# Tuning a nanobody against a FeoA family protein

The surface this nanobody covers is a patch of strands and loops on a FeoA family protein from Parvularcula. Small and branched nonpolar side chains fill much of it, with charged residues among them and acidic ones on the neighboring helices.

Target sequence: MTPLHQLRRGETGRIATINEDDDALIADLADAGFHVGEVIELLERGAIGGTPLAVRVGRAIVAVRRREATAIMVERT

Starting nanobody: QVQLVQSGGGLVQAGGSLRLSCAASVRITDNTPLGWYRQAPGKQRELVADIFSASRTNYADSGKGRFTISRDNAKNTVYLQMNRLKPEDTAVYYCHALFLTEPPPDAWGQGTQVTVSS

Computed backbone of the complex, before any changes:
């Protein structure tokens, strides 16, 4: 089980847990399509600190910040 | 190759305002992550603000309440409005975009100096 920010470009993983306790951020992630069990693909990452990350979740392309990329835990697929 | 061309900046007295602009050479969309960073002499480049969609903005504590990031997709431009400027805001400001379909995907503006005098 690996934080999302540790995936490499082109790698996929299934969301196992989202380690976040801020209700507003949890709701924002859910609205963007981040649910336990979803498969995500890391598409690109920014130069500074490896964030922001652009990921595919379902049919959407979504950017995430470092906090979100650390909170989303995946199992590589 | 994607180019980001910055404008704005300069010398302003404390309490003043500046608007930074950054125009992209390709179309930006609501899914294009855009941001502003700054680097003061001897310090690491740090995030100031970013906008990942019309509703997903984030501000560093140092500028929260004073700075506003916005985008105009019709003009392929991202802005940083800086109000109530302080000498501590003195830095070179850089715009940044992450383009998924363009190599290289990271694009940085050339930098613009902002100097705030007391």
């Amino acid at each position: 089980m690996t934080p999302l920010h540790q995936l490499r470009r082109g790698e996929t993983g299934r969301i196992a847990t989202i380690n976040e306790d801020d209700d507003a951020l949890i709701a924002d992630l859910a609205d963007a399509g981040f649910h336990v069990g979803e498969v995500i693909e890391l598409l690109e990452r920014g130069a500074i600190g490896g964030t922001p990350l652009a990921v595919r979740v379902g049919r959407a392309i979504v950017a995430v910040r470092r906090r979100e990329a650390t909170a989303i835990m995946v199992e590589r697929t | 190759q994607v180019q980001l061309v910055q404008s704005g900046g300069g010398l302003v007295q404390a309490g003043g305002s500046l608007r930074l602009s950054c125009a992209a050479s390709v179309r930006i969309t609501d899914n294009t992550p855009l941001g502003w960073y700054r680097q003061a002499p001897g310090k690491q480049r740090e995030l100031v603000a970013d906008i990942f969609s019309a509703s997903r903005t984030n501000y560093a504590d140092s500028g929260k309440g004073r700075f506003t990031i916005s985008r105009d997709n019709a003009k392929n431009t991202v802005y940083l409005q800086m109000n109530r400027l302080k000498p501590e805001d003195t830095a070179v400001y850089y715009c940044h975009a992450l383009f998924l379909t363009e190599p290289p995907p990271d694009a940085w503006g050339q930098g613009t100096q902002v100097t705030v005098s007391s």

All structures and binding effects here are computed, not measured. Numbering runs sequentially along each chain, without an antibody scheme.

At the start, the binder's CDR2 gathers around target R65, CDR3 lies across the strands, and framework residues meet target I48. Every mutation is in the binder, and each variant is built on and compared with the current lead, the best design so far.

1. What does P104->I + D106->E do in CDR3? Predicted binding is much stronger, and the variant becomes the current lead. Proline 104 has no stable contact, whereas isoleucine settles against target L43, E44, A54 and I61, plausibly burying nonpolar surface. Glutamate 106 keeps the aspartate's contact with target G46 and its hydrogen bond to the A47 backbone, and fits more closely against A47. This variant alone cannot divide the credit.

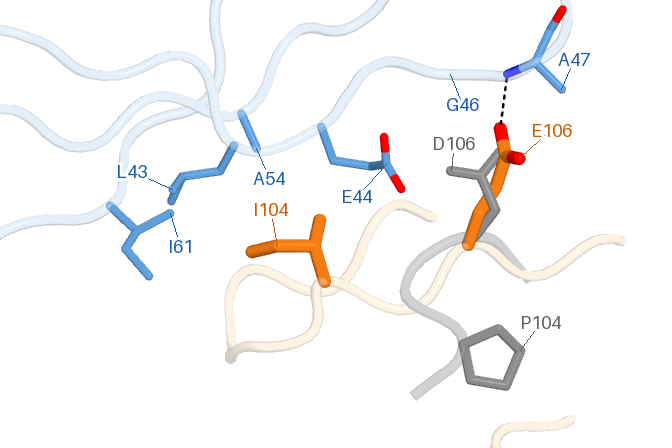
P104->I + D106->E near target L43, E44, G46, A47, A54 and I61, with the old binder laid onto the new pose, old side chains gray, new ones orange and target residues blue. Throughout, dashed lines are the polar contacts of just the one model drawn; some don't hold up in repeat predictions, and the text doesn't count them.

2. How does L98->M fare in the same loop? It is predicted to boost binding and is carried forward. Leucine rests on target P52, while methionine reaches target R45 as well. Its longer, flexible side chain may follow this surface more easily than a branched one.

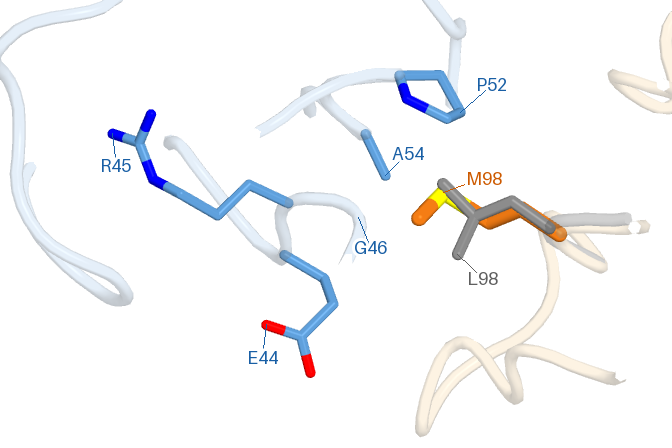
L98->M beside target R45, P52 and A54.

3. What happens with E106->D? The mutation is computed to be strongly unfavorable. Aspartate only grazes target G46 and A47, and the backbone hydrogen bond disappears. The charge is unchanged, so reach is the likely issue: in this lead, glutamate's extra methylene appears to put the carboxylate where it is useful.

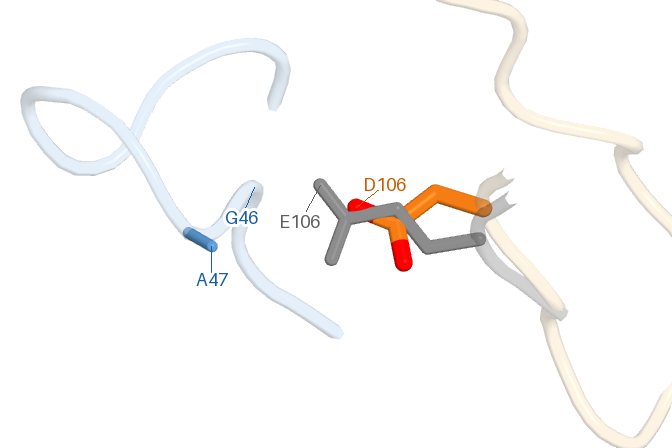
E106->D beside target G46 and A47.

4. Where does L100->V + I104->V leave the design? Predicted binding is weaker. Binder position 100 holds on to target I61 and A63 but loses V62, and position 104 loses I61. Both CDR3 side chains remain nonpolar, so the likely cost is that smaller ones cover less of the strands.

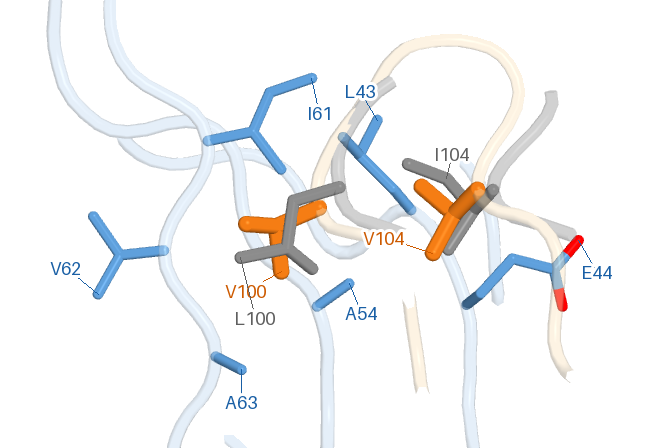
L100->V + I104->V with target L43, E44, A54, I61, V62 and A63.

5. What comes of R56->N + M98->L + E102->V + I104->W? Together they are predicted to diminish binding sharply. In CDR2, asparagine 56 hydrogen-bonds to target R65 but gives up the arginine's salt bridge to target E68. Valine 102 cannot keep the glutamate's salt bridge to the target's own R56, and leucine 98 loses target R45. Tryptophan 104 keeps none of the isoleucine's contacts, perhaps because it is too bulky. No single loss can be blamed.

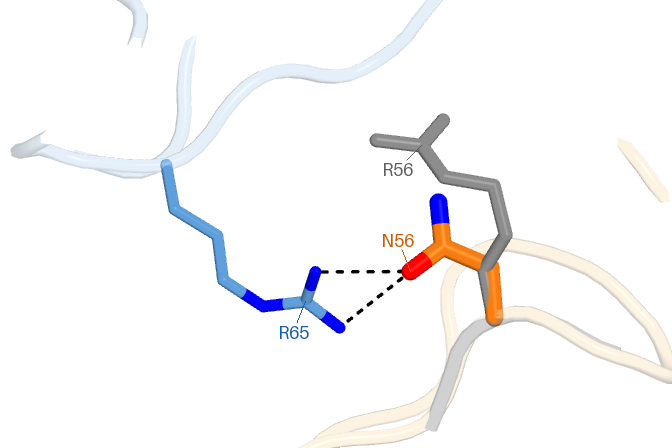
R56->N beside target R65, with the old binder laid onto the new pose.

6. What is the effect of D30->N + P33->A + M98->L + E106->A? Predicted binding is far weaker. In CDR1, position 30 has no lasting contact either way, and alanine 33 only brushes target A63, where proline sat snugly. Leucine 98 loses target R45 and most of its hold on P52, while alanine 106 lets go of target G46 and A47. The earlier single mutations make 98 and 106 plausible culprits.

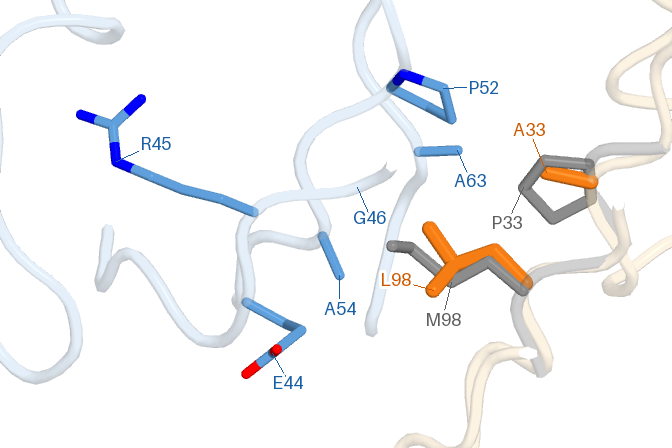
M98->L and P33->A with target R45, P52, A54 and A63.

7. How does P33->A + T57->Y + F99->Y + P103->G compare? The combination is computed to be favorable and becomes the current lead. Alanine 33 again loosens the contact with target A63, position 57 only skims target R65 before and after, and 99 and 103 remain without stable partners. Elsewhere, binder R56 gains a hydrogen bond to the target A63 backbone, and binder Y37 loses target I48. Replacing prolines might let the loops settle differently, but the contacts do not clearly explain the gain.

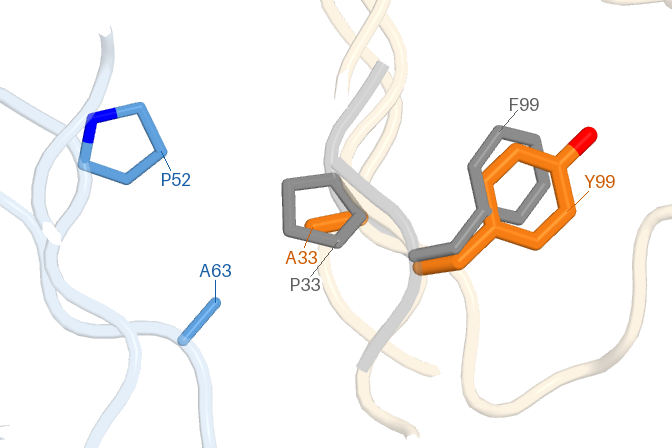
P33->A and F99->Y with target P52 and A63.

8. What does N58->Y + L100->Q bring? Predicted binding is much weaker, and the model cannot place the binder reliably. In the lead, binder N58 in CDR2 lies against target R65, and L100 covers target I61, V62 and A63. A bulky ring at the first site or a polar amide at the second could be responsible, though the new contacts are unknown.

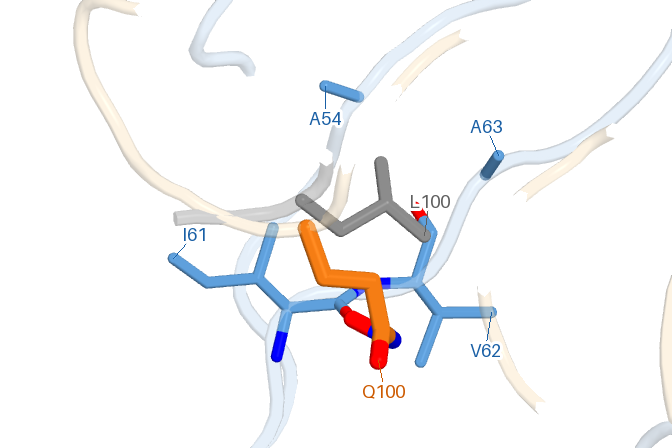
L100->Q near target A54, I61, V62 and A63.

9. Does P105->F make a difference? Predicted binding is essentially unchanged, so the current lead stays. Neither side chain engages the target consistently, although both CDR3 neighbors do. Added nonpolar bulk seems to offer little without a surface to meet.

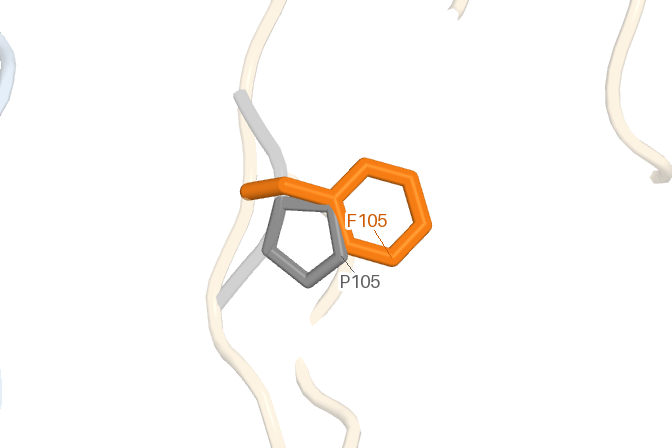
P105->F, with no target residue close enough to be drawn.

10. How does the current lead respond to M98->L + E106->A? The pair is computed to be highly unfavorable, and no dependable pose emerges. It replaces the methionine on target P52 and the glutamate that hydrogen-bonds to the target A47 backbone. Alanine has no side-chain group for that bond, and the result agrees with the earlier preference for longer residues at both positions.

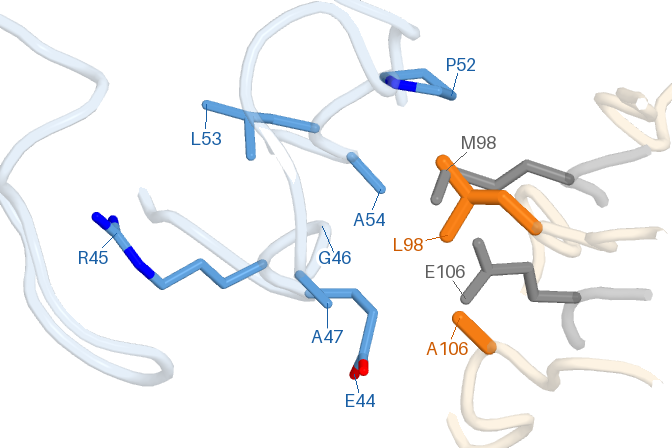
M98->L + E106->A near target R45, G46, A47 and P52.

11. What follows from D50->N in CDR2? This single mutation is predicted to diminish binding greatly, leaving the pose uncertain. Binder D50 lies against target R65 and forms a salt bridge with it. Asparagine is nearly the same size but neutral, which points to the negative charge as the important feature.

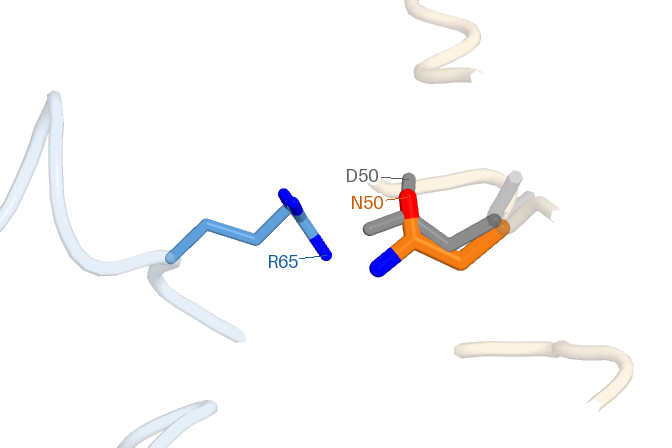
D50->N near target R65.

12. What about L100->N + E102->S? Predicted binding is far weaker. Asparagine 100 retains target I61 but loses V62 and A63, and serine 102 drops an already faint contact with target R56. Binder I104, though unmutated, comes away from target L43, E44 and A54. This suggests that leucine 100 helps seat the surrounding loop, although the serine may contribute.

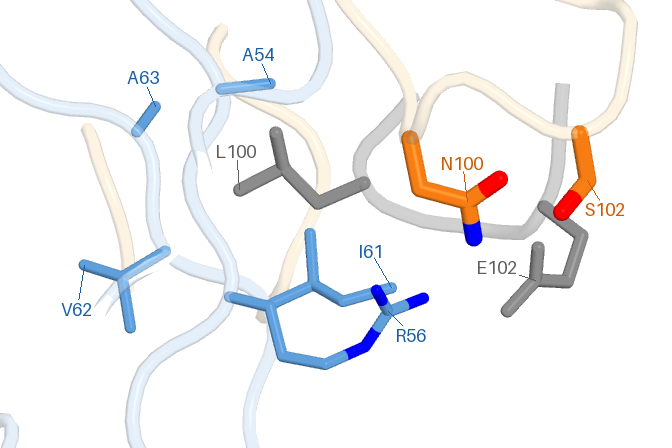
L100->N + E102->S with target A54, R56, I61, V62 and A63.

13. How does N58->M + L100->I + T101->Y + I104->V turn out? The set is computed to be strongly unfavorable. Methionine 58 still meets target R65, but isoleucine 100 trades target V62 and A63 for A54, keeping I61. Tyrosine 101 loses the threonine's light touch on target I61, and valine 104 has no stable partner. A new salt bridge from binder R56 to target D28 does not compensate. Side-chain shape in CDR3 may matter as much as nonpolar character.

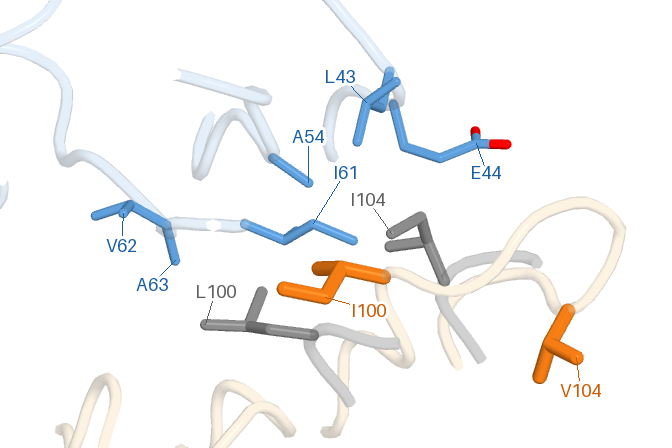
L100->I and I104->V with target L43, E44, A54, I61, V62 and A63.

14. What does F52->I do in CDR2? Predicted binding is much weaker. The phenylalanine spans target P52, A63, V64 and R65, and isoleucine keeps all but P52. Binder D50 also fits less closely against target R65, binder H96 leaves target P52, and binder E106 slips off G46 and sits near the like-charged target E44. Binder Y37 regains target I48, but the broad ring appears to support the fit well beyond its own site.

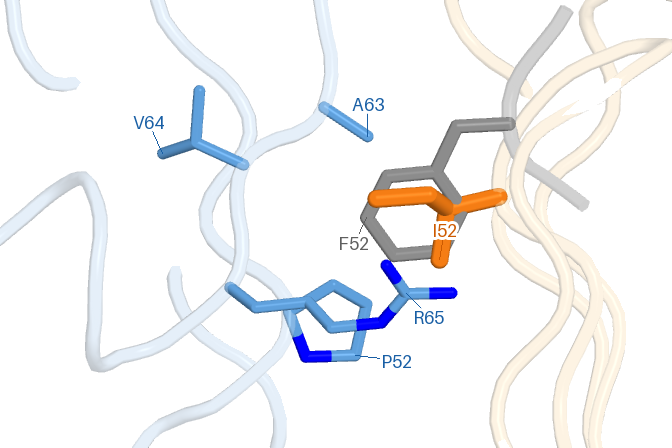
F52->I with target P52, A63, V64 and R65.

15. And R56->A + N58->S? The pair is predicted to diminish binding substantially. Binder R56 forms a salt bridge with target E68, hydrogen-bonds to the target A63 backbone, and uses its own backbone to bond with target R65. Alanine merely grazes R65, and serine 58 loses the asparagine's contact with it. These losses apparently outweigh any relief from removing a positive charge beside R65.

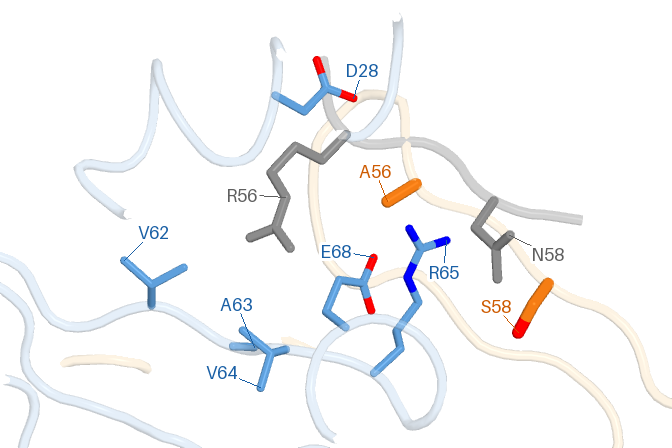
R56->A + N58->S with target D28, A63, R65 and E68.

16. What is the result of N31->L + L100->W? Predicted binding is far weaker, with no trustworthy placement of the binder. In the lead, binder N31 in CDR1 only brushes target I61, while L100 fits closely over I61, V62 and A63. Tryptophan may be too large there, but the leucine at 31 cannot be ruled out.

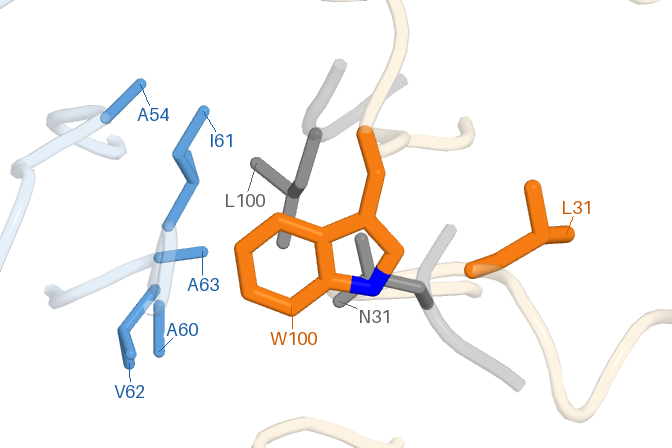
N31->L + L100->W near target A54, A60, I61, V62 and A63.

17. How does D50->T fare? It is computed to be highly unfavorable, and the pose is again unresolved. Threonine offers a hydroxyl but cannot replace the salt bridge to target R65. Together with the asparagine result, this suggests that polarity without charge is not enough.

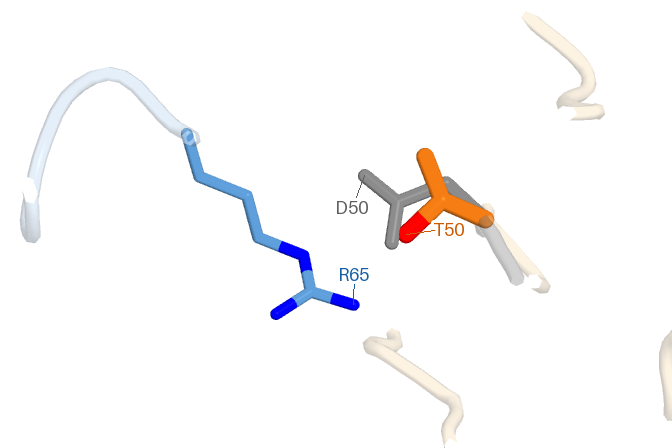
D50->T near target R65, with the variant laid onto the earlier design's pose.

The best design overall is variant 7, which carries P33->A + T57->Y + L98->M + F99->Y + P103->G + P104->I + D106->E. Its predicted binding is much stronger than that of the starting nanobody, and its interface is modelled with confidence.

Final nanobody: QVQLVQSGGGLVQAGGSLRLSCAASVRITDNTALGWYRQAPGKQRELVADIFSASRYNYADSGKGRFTISRDNAKNTVYLQMNRLKPEDTAVYYCHAMYLTEGIPEAWGQGTQVTVSS

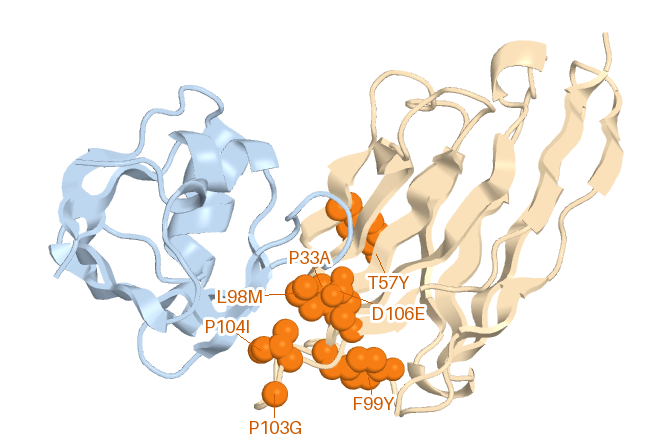
The whole final complex, with the target pale blue, the binder pale orange and side chains that differ from the start as orange spheres.

Around target R65, the predictions favor a negative charge at binder position 50 and a broad aromatic ring at 52 that also reaches target P52. Arginine 56, bridging to target E68, and asparagine 58 complete this CDR2 cluster, though neither is tested alone.

In CDR3, they favor methionine 98 on target P52 and a glutamate at 106, long enough to reach the target A47 backbone. Medium-sized nonpolar side chains suit the strands: leucine 100 over target I61, V62 and A63, and isoleucine 104 over target L43, E44, A54 and I61. Binder H96 on target P52 and W108 on target I48 add contacts but are never varied.

The predictions argue against neutralizing position 50, removing the ring at 52 or shortening 106. Smaller, polar or much bulkier residues at 100, and valine or tryptophan at 104, also look unpromising, though that evidence comes from combined mutations.